A tryptophan stands out at this site on the ribosomal protein S18 acetylase RimI-like enzyme from Tepidiforma, offering a binder its broad indole ring just one helical turn from an arginine. Everything said here about structures and binding outcomes came from computational prediction rather than measurement.

Target sequence: MPSGFVIRPAMPAEEADLYAIHRAAMEAYVTQTWGPWDDAWQQDRFAGSWPDLRLAIEVDGELAGFLDLDEQGPSVDIATLEIAPRWQRQGIGSAIIRAVQARAAELGRPVTLQVLKVNPARSLYERLGFLQVGETDTHYQMAWHARG

Starting minibinder, 88 residues: MTREEIVAIFAREAKRAGRQHGGGLLDEEVPPFFEMFLHRRAGDEEGAQRVVEALDDDQKQLWNEFGESLLTMIGQSFVAALEAELAR

Co-folded model of the target and the binder:
Amino acid sequence: MPSGFVIRPAMPAEEADLYAIHRAAMEAYVTQTWGPWDDAWQQDRFAGSWPDLRLAIEVDGELAGFLDLDEQGPSVDIATLEIAPRWQRQGIGSAIIRAVQARAAELGRPVTLQVLKVNPARSLYERLGFLQVGETDTHYQMAWHARG
Amino acid sequence: MTREEIVAIFAREAKRAGRQHGGGLLDEEVPPFFEMFLHRRAGDEEGAQRVVEALDDDQKQLWNEFGESLLTMIGQSFVAALEAELAR
């Protein structure tokens, strides 16, 4: 696990770089679920839907991914966690999820997320103690609760 | 709870669910999705269809590609969030 990763607020100037990470992480799964990626349309939507709490993930000074959290509801929701392909499978995602779990435990709240059924990340969430709590046609809905 | 507070909860859940469908839900897309949700809960398919027909081209693309799954996901999250707020 790289010991040098940093989490900080994402900057507006990083939008294009974060979009490139988003496309690289999701295009195959979105295409598999709904059909071909329309890049101009997707880029405009990514720009127009900037969330209140977006955190950039840096490794060795390089932008490696991002995390969108929503803490306004009854859970700590992981709306987005995407790691650039070059940085994947190095334990970064697991470390971030564990940090979110620790924060949620301090707040007395579950962690929730939704994952496309075709996305193999479900296995990682299960290993980290998430359980399926529902589903739609396209997604599994998963939750994690700290042991009390 | 005011109508404005209820709409704000829906808007939050709609934007969150949009992240999971290959792009975000735009602010201008929230009102028609809320209206469609209300029509569907009332069993008014014709009303929901009229909202779909009034969408612009970008919004119709969203609806045609993601609409049913997205509305289902938003609806489930919204109801859960609303119930949690009312339990306070």
């Amino acid at each position: 696990m790289p010991s040098g990763f940093v989490i900080r607020p994402a900057m507006p100037a990083e939008e294009a770089d974060l979009y490139a990470i988003h496309r690289a992480a999701m295009e195959a799964y979105v295409t598999q679920t709904w059909g071909p990626w329309d890049d101009a349309w997707q880029q405009d939507r990514f720009a127009g839907s900037w969330p209140d709490l977006r955190l950039a993930i840096e490794v060795d000074g390089e932008l490696a991914g991002f995390l969108d959290l929503d803490e306004q509801g009854p859970s700590v929701d992981i709306a987005t966690l995407e790691i650039a392909p070059r940085w994947q499978r190095q334990g970064i995602g697991s470390a971030i999820i564990r940090a979110v779990q620790a924060r949620a435990a301090e707040l007395g709240r579950p962690v929730t997320l939704q994952v496309l059924k075709v996305n193999p990340a479900r296995s990682l969430y299960e290993r980290l103690g998430f359980l399926q709590v529902g589903e739609t046609d396209t997604h599994y809905q998963m939750a994690w609760h700290a042991r009390g | 709870m005011t109508r404005e507070e209820i709409v704000a909860i829906f808007a939050r859940e709609a934007k969150r669910a949009g992240r999971q469908h290959g792009g975000g839900l735009l602010d201008e897309e929230v009102p028609p999705f809320f209206e469609m949700f209300l029509h569907r809960r009332a069993g008014d398919e014709e009303g929901a269809q009229r909202v779909v027909e009034a969408l612009d081209d970008d919004q119709k693309q969203l609806w045609n590609e993601f609409g049913e799954s997205l509305l289902t996901m938003i609806g489930q999250s919204f109801v859960a969030a609303l119930e949690a707020e009312l339990a306070r």

That tryptophan was target W41, and the arginine R45. At the start, binder helix 4 laid Q61, L62 and F66 against W41, with F66 also reaching target W34. From helix 2, binder E29 formed a salt bridge with R45. Helix 1 brought binder R16 to the target's acidic D70 and D77, and binder Q20 and H21 to target H139.

## Step 1: E65→Q

With E65→Q in helix 4, the modelled interface improved greatly. The glutamate had only grazed target W34, whereas the glutamine rested against it and hydrogen-bonded to the backbone of target W34, G35 and P36. Backbone carbonyls make poor neighbours for a carboxylate, so removing the negative charge probably helped. Elsewhere, binder D58 engaged target W41 and R45, and binder R16 gained a salt bridge to target D70. The swap was kept.

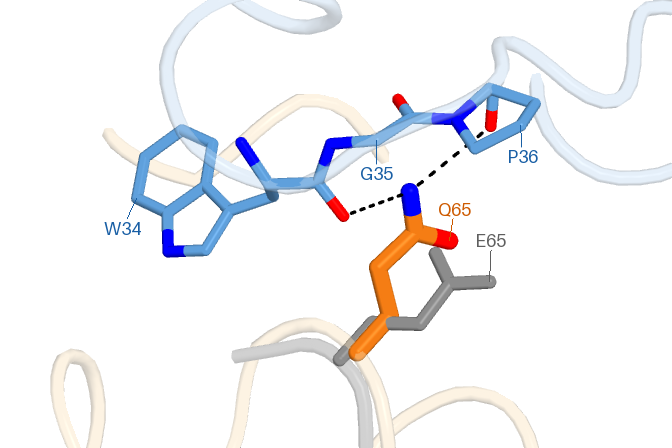
E65→Q beside target W34, G35 and P36, with the old side chain gray, the new one orange and target residues blue. These views use one predicted model apiece and draw its polar contacts as dashes; some don't hold up in repeat predictions, and the text doesn't count them.

## Step 2: T72→E

T72→E, further along helix 4, was predicted to stabilize the complex and was carried forward. Threonine had made no consistent contact, but glutamate reached target T136 and D137 and hydrogen-bonded to the D137 backbone. Binder S69 traded a hydrogen bond to target W34 for one to T138, and binder Q76 found the backbone of target E135. Closer engagement of this loop apparently outweighed placing two acids near each other.

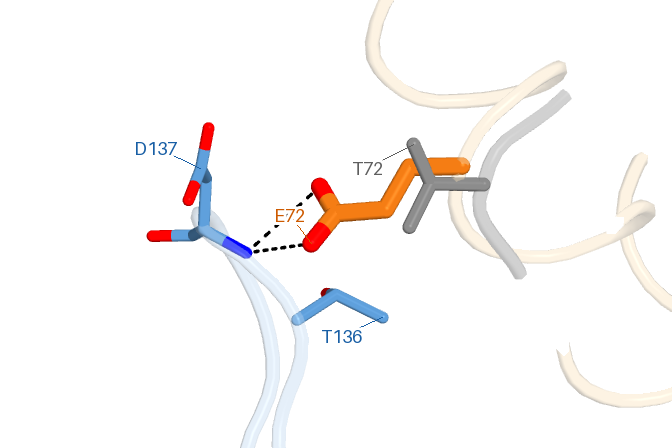
T72→E with target T136 and D137.

## Step 3: L26→Q

The modelled interface deteriorated with L26→Q, in the loop after helix 1. Leucine had lain against target R45 and G48; glutamine offered only a hydrogen bond to the G48 backbone. Binder D58 also lost its hold on target W41 and R45, so the cost may have arisen partly beyond the swapped residue. Leucine stayed.

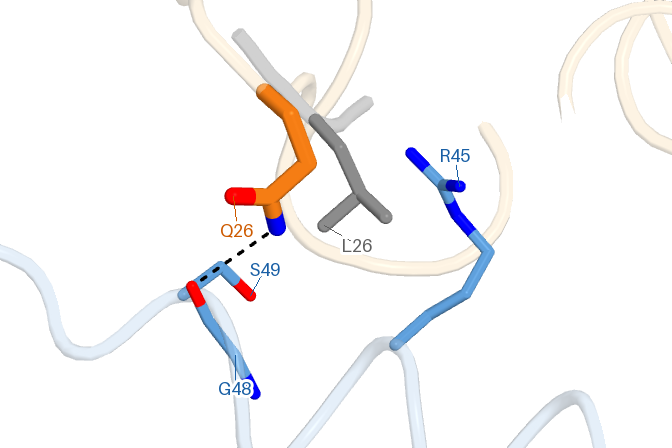
L26→Q with target R45, G48 and S49.

## Step 4: Q61→N

Shortening a helix 4 side chain, Q61→N, was predicted to destabilize the complex severely. Glutamine had hydrogen-bonded to target D38 while leaning on W41. Asparagine carries the same amide on a chain one methylene shorter, and it made no lasting contact, which suggested that reach mattered here. The links from binder D58 to target W41 and R45 went too, and the swap was dropped.

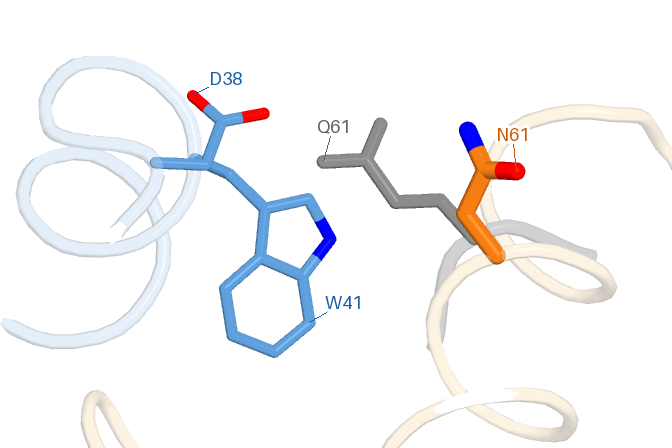
Q61→N with target D38 and W41.

## Step 5: F66→Y

F66→Y in helix 4 made the modelled interface deteriorate, so phenylalanine remained. Both rings sat among target V30, W34 and W41, and tyrosine even added a hydrogen bond to target Q42. That bond may not have repaid the cost of stripping water from a hydroxyl in such nonpolar surroundings. Binder Q20 also rearranged, losing its bonds to target A79 and H139 while gaining one to the Q114 backbone.

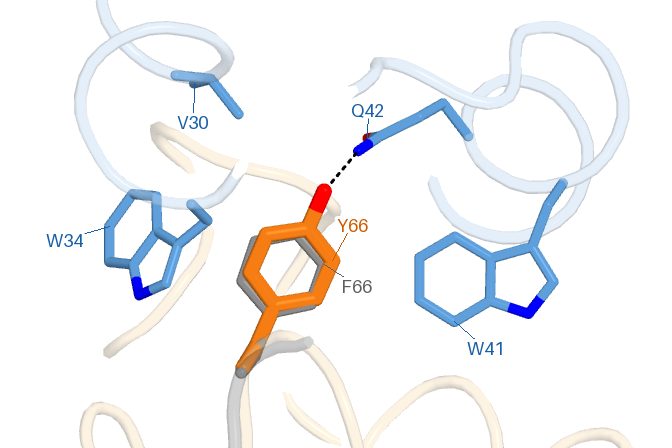
F66→Y among target V30, W34, W41 and Q42.

## Step 6: Q20→M

In helix 1, Q20→M was predicted to destabilize the complex and was set aside. Glutamine had hydrogen-bonded to the backbone of target A79 and fitted against Q114 and H139. Methionine merely brushed target W34, L116 and H139, and binder R16 lost its salt bridge to target D70. The amide seemed to provide a polar anchor that a thioether could not.

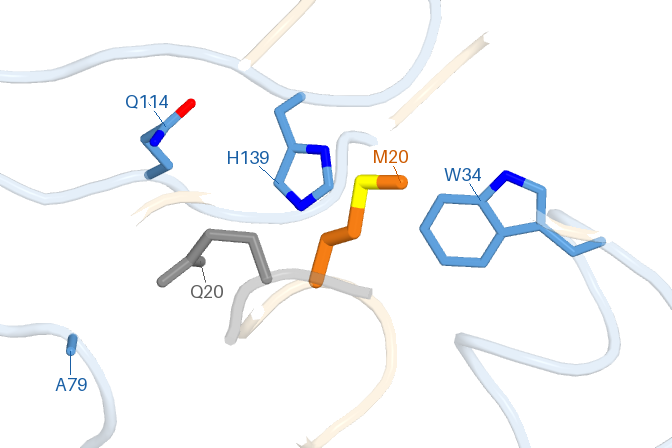
Q20→M with target W34, A79, Q114 and H139.

## Step 7: Q65→K

After Q65→K, the modelled interface deteriorated sharply. Lysine still lay against target W34 and bonded to the backbone of W34 and P36, though no longer to G35. Other contacts slipped as well: binder G23 with target Q42, binder Q61 with target D38, and binder F66 with target V30. This wider loosening may explain more than the modest local change did. Glutamine was retained.

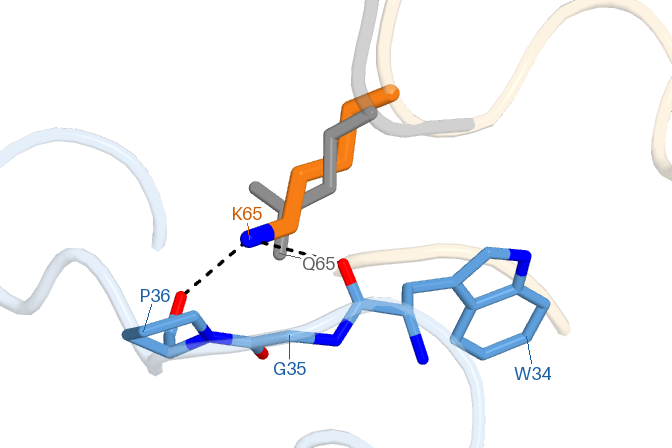
Q65→K with target W34, G35 and P36.

## Step 8: G23→V + E29→D

Together, G23→V + E29→D were predicted to stabilize the complex, and both entered the best design so far. In the binder loop, glycine's backbone hydrogen bond to target Q42 gave way to valine packing against W41, a natural partner for a branched nonpolar group. In helix 2, aspartate preserved the salt bridge to target R45. Meanwhile binder Q20 moved its hydrogen bonding from target A79 to D77 and Q114. The valine was a tempting explanation, but neither swap was tested alone.

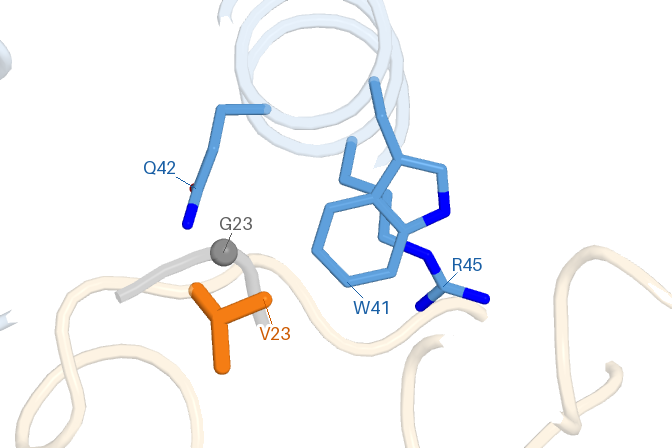
G23→V with target W41, Q42 and R45.

## Step 9: Q65→M + E72→L

The helix 4 pair Q65→M + E72→L left the modelled interface about level and was not adopted. Methionine lay along target W34, G35 and P36 without glutamine's hydrogen bonds, while leucine stayed against target T136 but gave up the bond to the D137 backbone. Nonpolar packing may have stood in for the polar contacts, although one swap could also have masked the other.

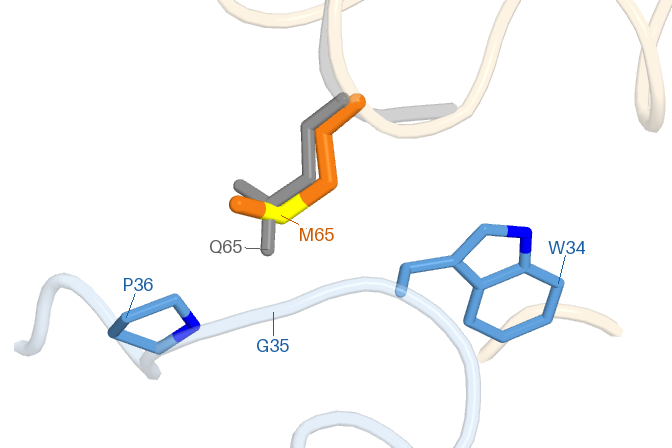
Q65→M with target W34, G35 and P36.

## Step 10: E72→D

Predicted stability hardly moved with E72→D. The shorter acid lost the hydrogen bond to the backbone of target D137 and only skimmed T136, and binder Q76 let go of target Q141. The contacts did not explain why these losses cost so little. Glutamate stayed.

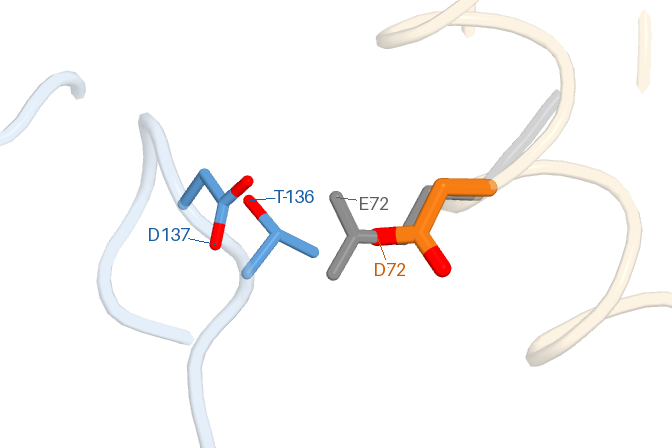
E72→D with target T136 and D137.

## Step 11: L25→D + L62→H

L25→D + L62→H was predicted to destabilize the complex drastically and was discarded. Binder L25, in the loop, had been at the fringe of target R45 and S49, while L62 in helix 4 had pressed against target W41 and R45. The variant could not be placed reliably on the target, leaving no new contacts to interpret. Putting a polar ring against W41 was a plausible cause, but the new loop charge could not be excluded.

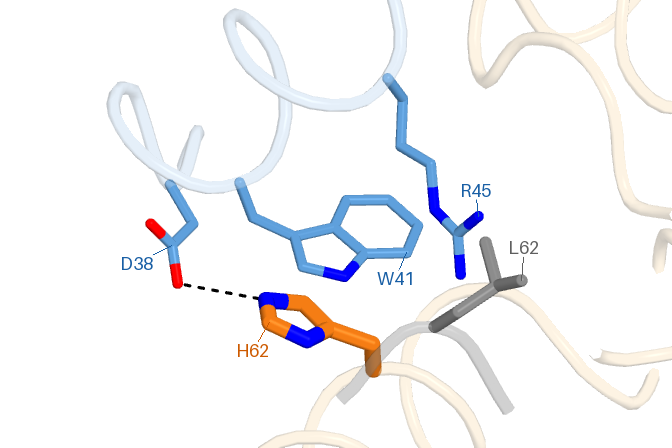
L62→H with target D38, W41 and R45.

## Step 12: M73→F

With M73→F in helix 4, the modelled interface held steady. Phenylalanine met target Q114 and H139 just as methionine had, suggesting room for either a flexible or an aromatic hydrophobe. Binder Q20 switched from target D77 and Q114 back to the A79 backbone. With no net gain, methionine was kept.

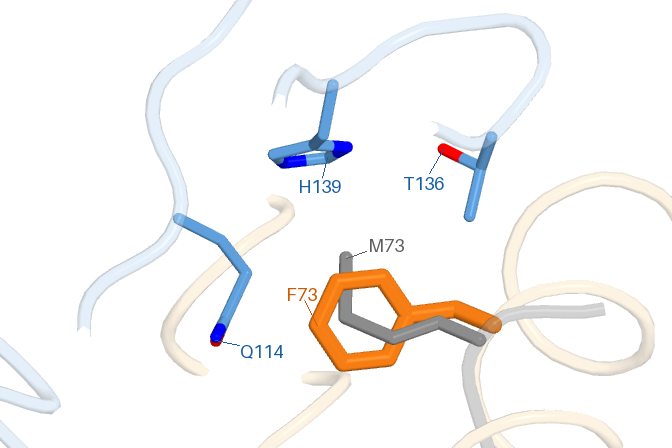
M73→F with target Q114, T136 and H139.

## Step 13: Q65→K

Q65→K, now tried in the design carrying V23 and D29, made no appreciable difference to predicted stability. Lysine rested on target W34 and G35 and kept glutamine's bonds to the G35 and P36 backbone, though not to W34. Unlike in step 7, no contacts were lost elsewhere, so its effect seemed to depend on the surrounding design. Glutamine remained.

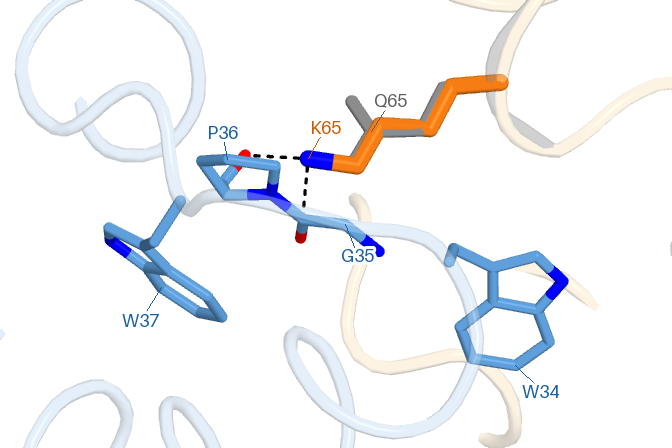
Q65→K with target W34, G35, P36 and W37.

## Step 14: R12→S

The modelled interface was much the same after R12→S in helix 1. Arginine had leaned on target Q72, whereas serine scarcely reached target D70. Binder R16 and Q20 also shed contacts with target D77. The long side chain at position 12 looked dispensable, but the swap was not taken forward.

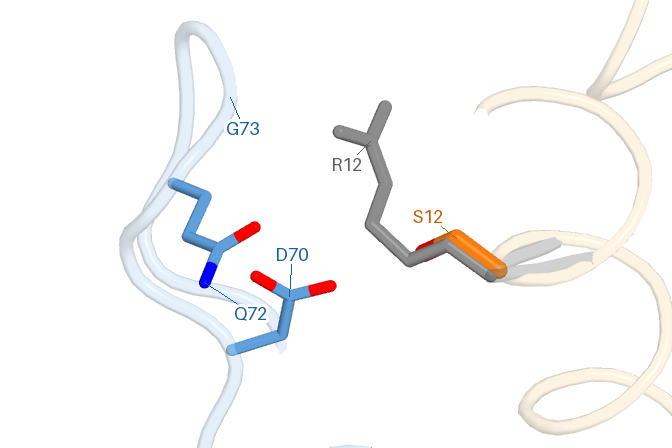
R12→S with target D70, Q72 and G73.

## Step 15: L25→I

L25→I was predicted neither to stabilize nor to destabilize the complex. Both isomers made only glancing contact with target R45 and S49, so moving the branch point of this loop residue presumably changed little that the target could sense. Leucine was retained.

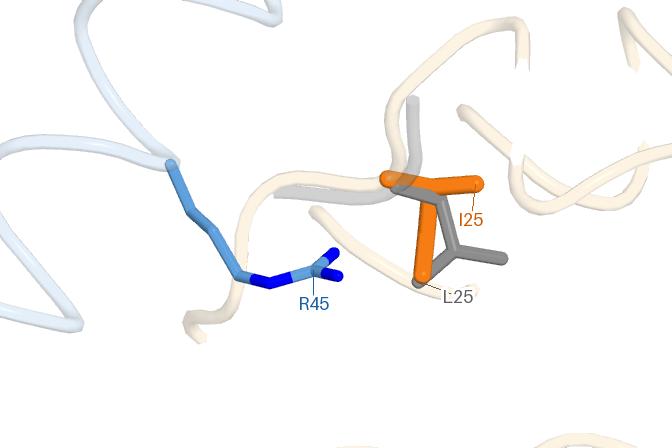
L25→I with target R45.

## Step 16: R12→H + L26→Q

Combining R12→H + L26→Q left the modelled interface essentially as good as before, and neither swap was kept. Histidine stayed against target Q72 and added a hydrogen bond to D70. Glutamine retained leucine's packing with target G48 but not with R45 or S49. The penalty seen in step 3 may have been offset by the histidine or softened by the swaps from step 8.

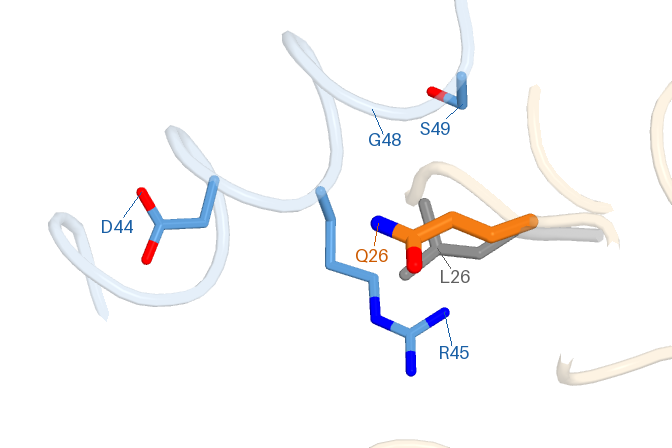
L26→Q with target D44, R45, G48 and S49.

## Step 17: L26→N

On its own, L26→N had little effect on predicted stability. Leucine had covered target R45, G48 and S49, while the smaller, polar asparagine only brushed R45 and G48. That packing was apparently not essential in the best design so far, which nevertheless kept its leucine.

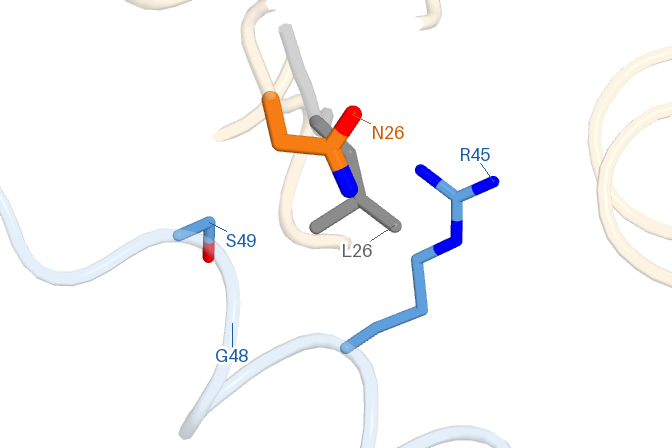
L26→N with target R45, G48 and S49.

## Step 18: G24→D

The modelled interface neither improved nor deteriorated with G24→D in the binder loop. The backbone hydrogen bond to target R45 survived, the new side chain settled against target R45, F46 and S49, and the backbone of binder L25 bonded to S49. Perhaps the cost of partly burying a carboxylate cancelled these additions. Glycine stayed.

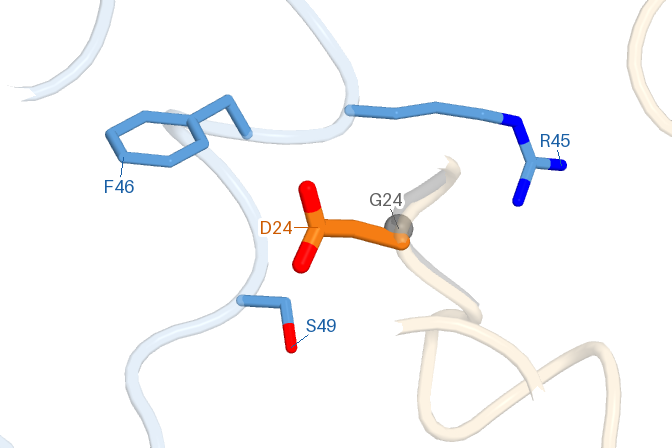
G24→D with target R45, F46 and S49.

## Step 19: R12→S + R19→H

Replacing two helix 1 arginines, R12→S + R19→H, left predicted stability about where it was. Serine again gave up target Q72 for a faint touch on D70, and histidine kept the contact that binder R19 had with target P51 but not the one with D68. Despite the nearby acids, neither arginine appeared critical. The pair was not adopted.

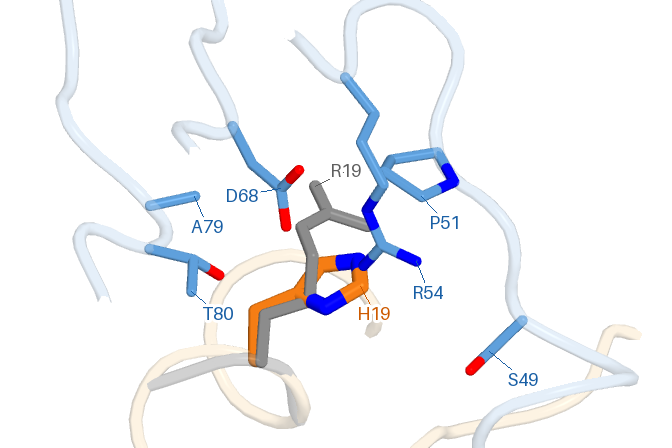
R19→H with target S49, P51, R54 and D68.

## The resulting design

The best design overall came from step 8 and carried G23→V + E29→D + E65→Q + T72→E. Its interface was modelled with confidence and was greatly improved over the start.

Final sequence: MTREEIVAIFAREAKRAGRQHGVGLLDEDVPPFFEMFLHRRAGDEEGAQRVVEALDDDQKQLWNQFGESLLEMIGQSFVAALEAELAR

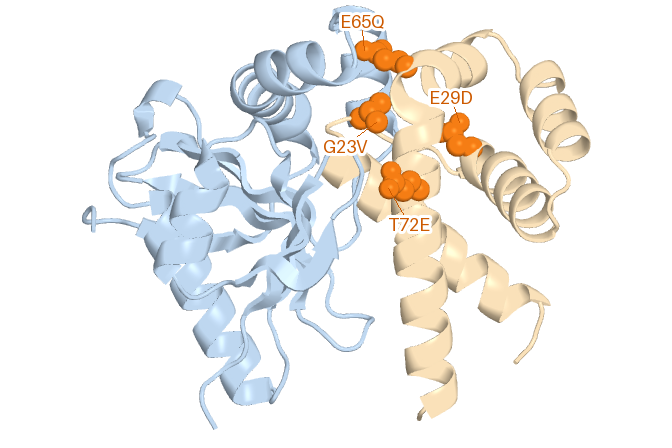
The whole final complex, with the target pale blue, the binder pale orange and side chains that differ from the start as orange spheres.

## What this target wants

The predictions favored nonpolar cover for target W34 and W41, supplied by binder F66, L62 and V23, with polar groups around it. These included a glutamine at binder position 61 long enough to reach target D38, and acids at 29 and 58 facing target R45. At binder position 65, glutamine suited the target backbone from W34 to P36; methionine was tolerated within a pair of swaps, and lysine in only one of two backgrounds.

Across the rest of the site, the favored design had a hydrogen-bonding amide at binder position 20, an arginine at 16 against target D70 and D77, a sizeable hydrophobe at 73, and glutamate rather than threonine at 72, though aspartate did about as well. Binder positions 12, 19, 24 and 26 accepted the swaps tried in the final background.

The changes to avoid, on these predictions, were glutamate at binder position 65, a shorter amide at 61, a ring hydroxyl at 66, methionine at 20, and aspartate at 25 together with histidine at 62.